User: This site on a minke whale (Balaenoptera acutorostrata) galectin mixes hydrophobic side chains on strands with acidic residues and exposed loop backbone. How can a nanobody cover the greasy part while satisfying the polar groups?

Target: MQLPSLPVRGPGSSNCPSCMNVPYKTSLPDGFEVGTVMLVLGIVPRGADRFYINLLCSDDPGSETVLHFNPRLDESTVVFNTLKCGEWGPEERGLGIPFQRGQKFHLLLVASKRGFKVVIEDSEYHHFLYRLPPERACVVEVGGDVQLELVEIF

Starting nanobody: QVQLVESGGGLVQAGGSLRLSCAVSGRTDSIKVVGWFRQAPGKEREFVATILWSLGTTLYADSVKGRFTISRDTAKNMVFLQMNSLKIEDTALYYCAVIPVDSRGSVLNPRGYDYWGQGTQVTVSS

Predicted complex (target, then binder):
Amino acid sequence: MQLPSLPVRGPGSSNCPSCMNVPYKTSLPDGFEVGTVMLVLGIVPRGADRFYINLLCSDDPGSETVLHFNPRLDESTVVFNTLKCGEWGPEERGLGIPFQRGQKFHLLLVASKRGFKVVIEDSEYHHFLYRLPPERACVVEVGGDVQLELVEIF
Amino acid sequence: QVQLVESGGGLVQAGGSLRLSCAVSGRTDSIKVVGWFRQAPGKEREFVATILWSLGTTLYADSVKGRFTISRDTAKNMVFLQMNSLKIEDTALYYCAVIPVDSRGSVLNPRGYDYWGQGTQVTVSS
């Protein structure tokens, strides 16, 4: 039996028939430049531990990561980081956890002048200052324990 | 292919309110984003507020957050900007603008918008 190398399945299996495939990937030929907004409408599954949004410099394994946005329900926090030259920088942790298992969320990721602003349910949660230029982020990936209803990039 | 007409500008005292309207016509089935920008004399056009058409999600410039409210009527293809607690520094020519569904615009930058109205003047006096 051949195991699939990269199966794409939504978190919580098949009980979200209109949800997008996870992991979700898309290319940004001009990068996630200042002024870009990503809208994510999703659901945190009841059994969720962690999910992530990565802004990647390439689709290659080991790619530098301009932003690693990592809600951790199992740690009740969100971890922000950058992967640069094969090394993770210092973690930033936001105040509290703006996600709940079994609930929908409405998230905006905004490339502002000095950093990424994360807005959840119309409230700014965290502002992560740029450690790499945002225009280098040419691949967006969303994965882990999350169901995605909508991802739009503006 | 998309036309925009702003209205509702005028002269108002500081602390007062105005409501701007933007009528969008033509290829209205292709609206992705509607934004409001403003340009004061001698300054570059700057972002004020935007509405992402699919879900009605809004974003605001920090300088207007809490004072301005963007809203829409999808049936009439109208967008509104309710401006409260107006300040002298809000004096500017206000434009509405559209990013169509087939464009890779940038929501916060004027260069990301394909279609623009002619503008409506807002003047705030002390």

Model: The structures and binding effects discussed here are inferred by computation, not observed. Numbering is sequential along each chain, with no antibody scheme.

Initially, binder K32, V33, L52 and V107 surround target F154, while CDR2's L59 rests on target V37 and L108. In CDR3, V107 and the binder's own L108 form backbone hydrogen bonds with target G35. Each mutant builds on the best design so far, the template.

User: What does L52M/V107A do?

Model: It is predicted to improve binding greatly and becomes the template. M52 reaches target L39 and E152 as well as F154. The smaller A107 gives up target V37 but keeps its bond to G35 and adds a backbone hydrogen bond with F154. Alanine may let CDR3 settle closer, though either mutation could drive the gain.

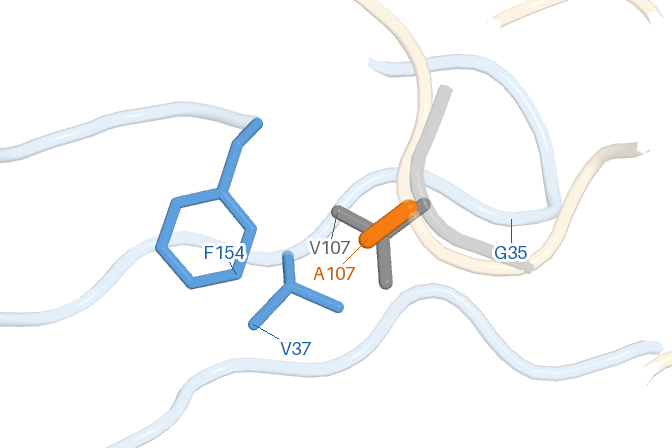
V107A beside target G35, V37 and F154, with the old side chain gray, the new one orange and target residues blue. Here and below, any dashes link polar atoms that lie close in one sampled model; the text counts only contacts that most of the models share.

User: And M52L/S106G?

Model: This mutant outperforms the template in silico and replaces it. Restoring leucine drops target L39 but retains E152 and F154. G106 loses serine's hydrogen bond to target G35 and only grazes the surface. Meanwhile, K32 engages target I153 and F154, and L55 meets target L150. Glycine's flexibility may permit this adjustment.

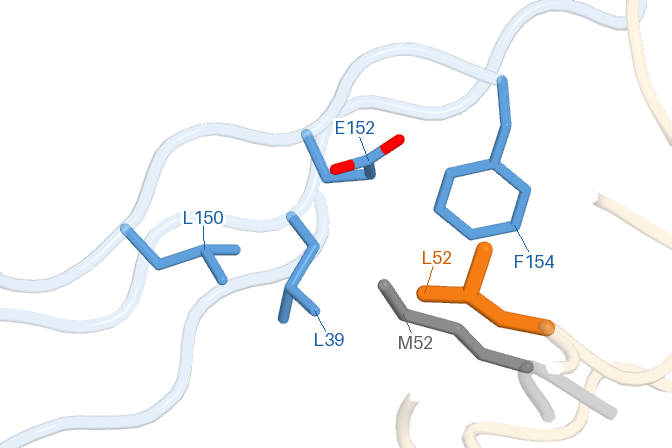
M52L near target L39, L150, E152 and F154.

User: How does K32T/L52I fare?

Model: The calculation disfavors it, so the template stays. K32 offers a salt bridge to target E152, a hydrogen bond to the I153 backbone and packing against F154; the short, neutral threonine keeps none of these. I52 holds target F154 but loses E152. Lost reach is a plausible cause.

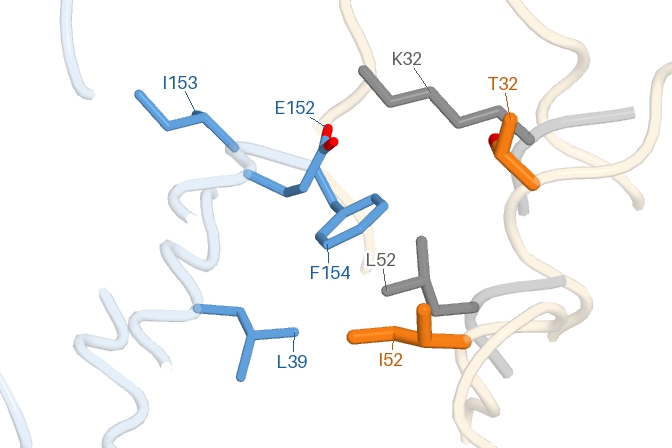
K32T/L52I near target E152, I153 and F154.

User: What about R104M/L108F?

Model: It is expected to be a much weaker binder and is set aside. Position 104 trades target P29 for L28 and I153. F108 keeps the backbone bond to target G35 and adds V37 and V110, while L55 leaves target L150. These contacts do not readily explain so large a loss.

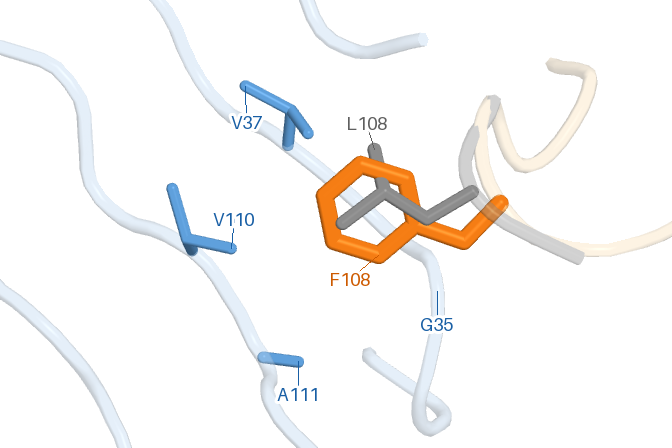
Binder L108F beside target G35, V37 and V110.

User: What happens with V33Y/L52M/L55F?

Model: It underperforms badly in silico and is dropped. No reliable binding arrangement emerges. In the template, these positions touch target F154, E152 and L150. Since methionine at 52 is tolerated earlier, crowding by the new aromatic rings is the likelier explanation.

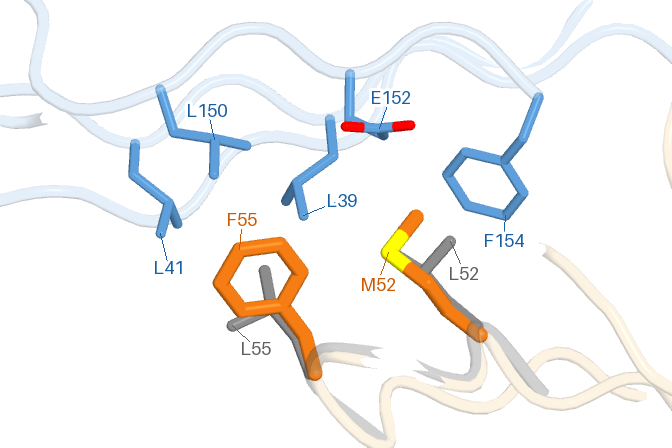
L52M/L55F laid onto the template's pose, near target L39, L150, E152 and F154.

User: And V33K/G105S/A107F?

Model: This is predicted to impair binding severely, leaving the template in place. The mutant cannot be positioned with confidence. All three original residues are small and lie against or near target F154, so a charged lysine or bulky phenylalanine may fit poorly there.

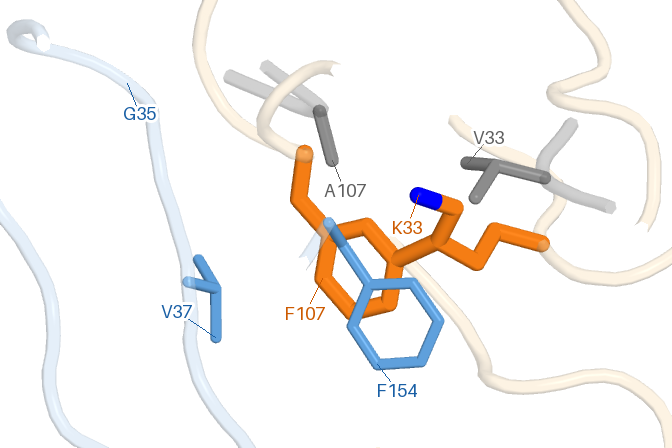
V33K/A107F with target G35, V37 and F154.

User: What comes of L52D/R104M?

Model: It is strongly disfavored by the calculation and is not kept. D52 replaces hydrophobic packing with a negative charge near target E152, and binder K32 and L59 both lose target F154. M104 merely brushes the target. Repulsion is plausible, but R104M appears in another poor mutant and may share the blame.

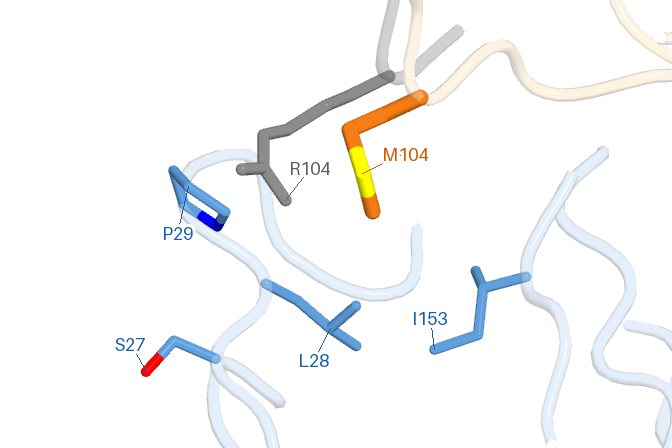
R104M near target L28, P29 and I153.

User: How about V33Y/L59A/G106N?

Model: Much weaker binding is expected, so the template stands. The pose is too uncertain to read new contacts. Alanine probably cannot span target V37 and F154 as L59 does, while tyrosine and asparagine add bulk near F154. Their effects cannot be separated.

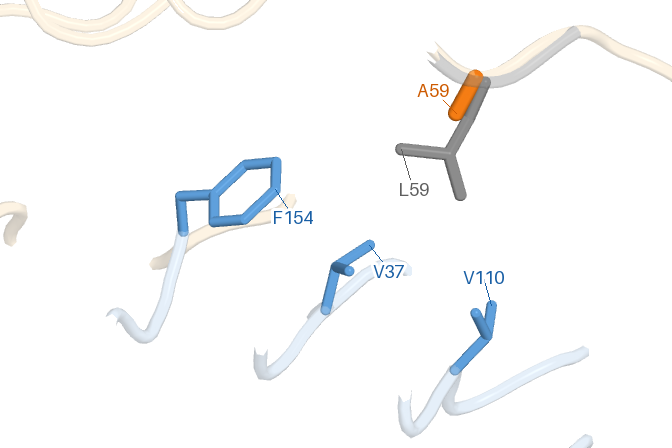
L59A laid onto the template's pose, beside target V37, V110 and F154.

User: What does L52K/G106D do?

Model: It underperforms by a wide margin in silico and is discarded. Lysine might seem a partner for target E152, but no dependable complex is found. Both mutations put charges near target F154, where shedding their surrounding water could be costly.

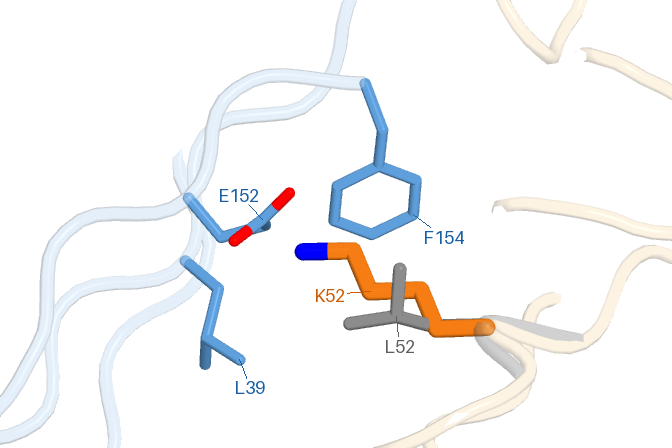
L52K laid onto the template's pose, near target L39, E152 and F154.

User: And V101R/S103G?

Model: Predicted binding is essentially unchanged, and the template is retained. Neither CDR3 position makes a lasting target contact before or after, which probably explains the tolerance. K32 loses its packing on target F154 without evident cost.

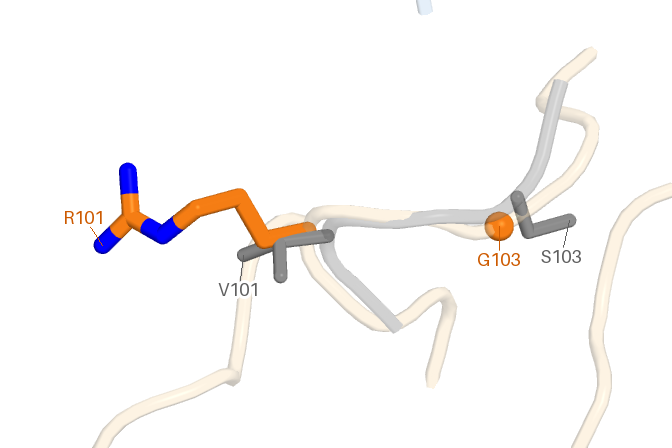
V101R/S103G, with no target residue close enough to draw.

User: How does V33I/T57I compare?

Model: It is predicted to impair binding and is not adopted. I33 still touches target F154, and I57 adds target L39 to its contact with target L108. However, binder K32, L52 and L55 lose packing on target F154, E152 and L150, respectively. The larger side chains may displace their neighbors.

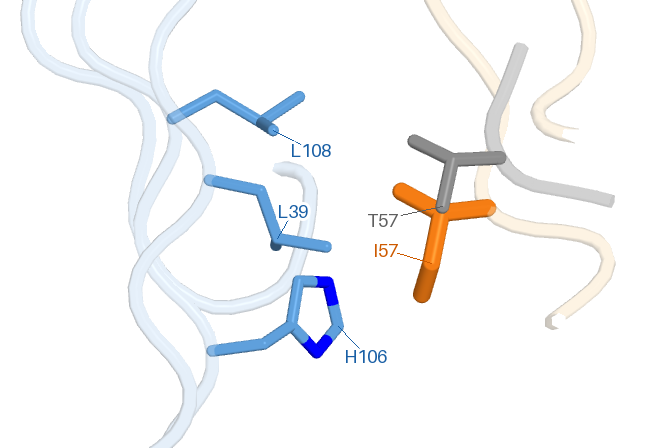
T57I beside target L39, H106 and L108.

User: What about L52N/L108T?

Model: The calculation disfavors this pair, and the template holds. T108 gains an extra hydrogen bond to target G35, but N52 loses target E152. K32 and L59 also slip off target F154, and K32 loses its bond to target I153. The added hydrogen bond apparently cannot compensate.

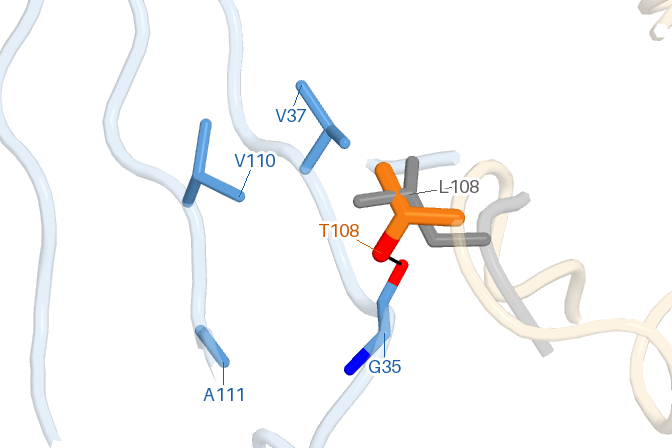
Binder L108T near target G35, V37 and V110.

User: What happens with K32H/G105P/G112R?

Model: It is expected to be a stronger binder and becomes the template. H32 replaces lysine's salt bridge to target E152 with a hydrogen bond and stays against F154. P105 packs against target I153 and F154, where glycine hardly makes contact, and may stiffen CDR3. R112 gives a previously unengaged position a salt bridge to target E33. Any of the three could contribute.

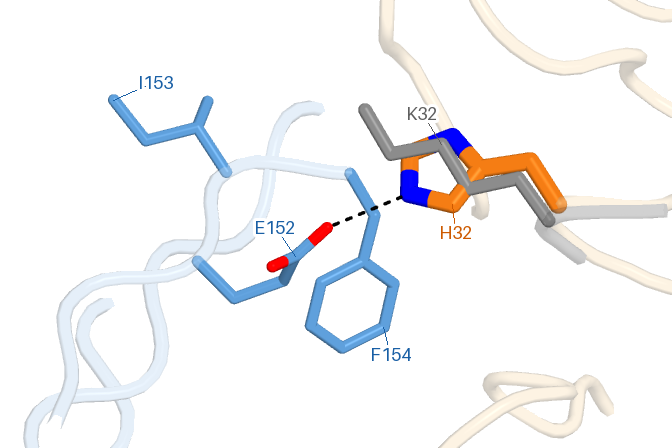
K32H beside target E152, I153 and F154.

User: And L59I/L108M?

Model: It performs about equally in silico, so the template stays. I59 keeps target V37 but loses target L108, V110 and F154. M108 preserves the backbone bond to target G35 and picks up V37 and V110. One side chain may cover what the other vacates, although R104 also loses a salt bridge to target E33.

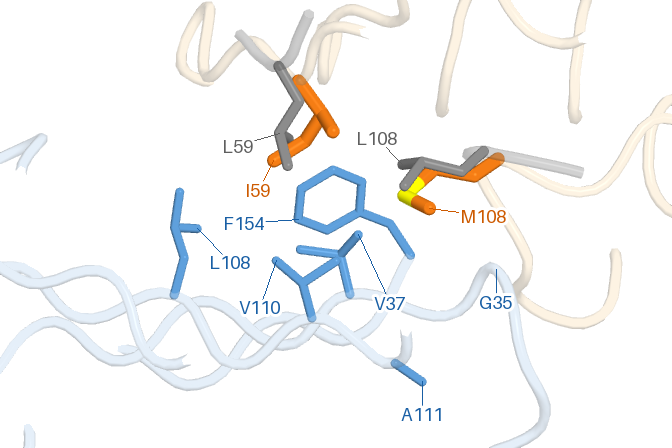
Binder L59I/L108M near target V37, L108, V110 and F154.

User: How does T57I/G106E/N109R fare?

Model: It is predicted to impair binding sharply and is set aside. R109 gains a salt bridge to target E33, but E106 brings a negative charge near that same residue. I57 again reaches target L39, while H32 and L59 lose target F154 and L55 loses target L150. Repulsion and disturbed packing may both matter.

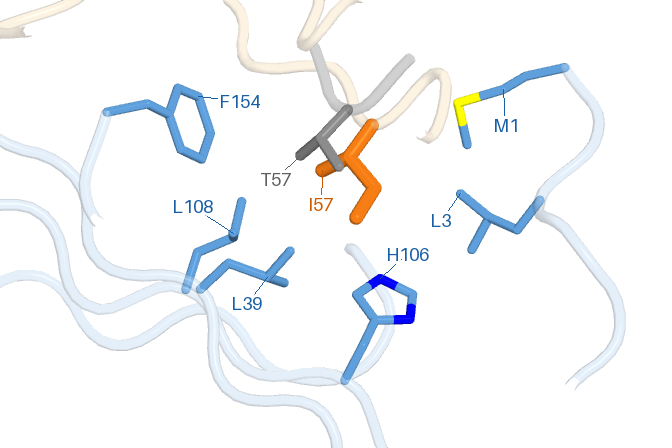
T57I near target L39, H106, L108 and F154.

User: Which design comes out best overall?

Model: The one carrying K32H/G105P/S106G/V107A/G112R, which far outperforms the starting nanobody in silico and has a confidently predicted interface.

Its sequence: QVQLVESGGGLVQAGGSLRLSCAVSGRTDSIHVVGWFRQAPGKEREFVATILWSLGTTLYADSVKGRFTISRDTAKNMVFLQMNSLKIEDTALYYCAVIPVDSRPGALNPRRYDYWGQGTQVTVSS

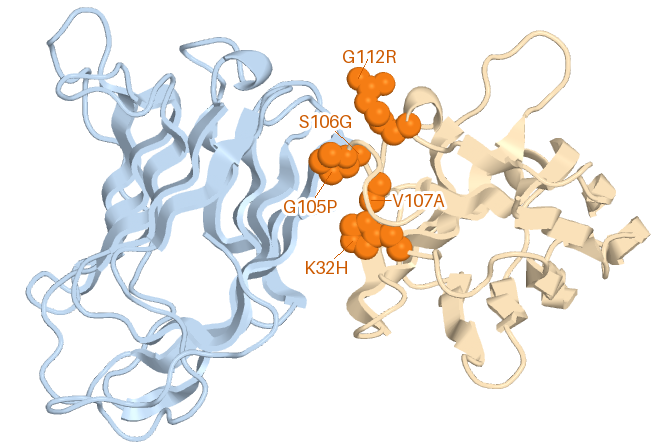
The final complex, with the target pale blue, the binder pale orange and side chains that differ from the start as orange spheres.

User: What does this target want from a binder?

Model: The predictions favor a close hydrophobic fit around target F154, supplied by binder V33, L52, L59, P105 and a small A107, with L55 covering target L150. They favor a side chain at binder position 32 that reaches and hydrogen bonds to target E152, glycine at binder 106, and backbone pairing of binder 107 and 108 with target G35. Complementary charges suit the rim: binder R104 and R112 at the acidic loop bearing target D30 and E33, and binder D62 opposite target K117.

On the binder, they disfavor polar or charged residues at 52, acids at 106, added bulk at 33 or 107, and new contacts gained at the expense of packing on target F154. Because the mutations always come in groups, these preferences for individual positions remain inferences.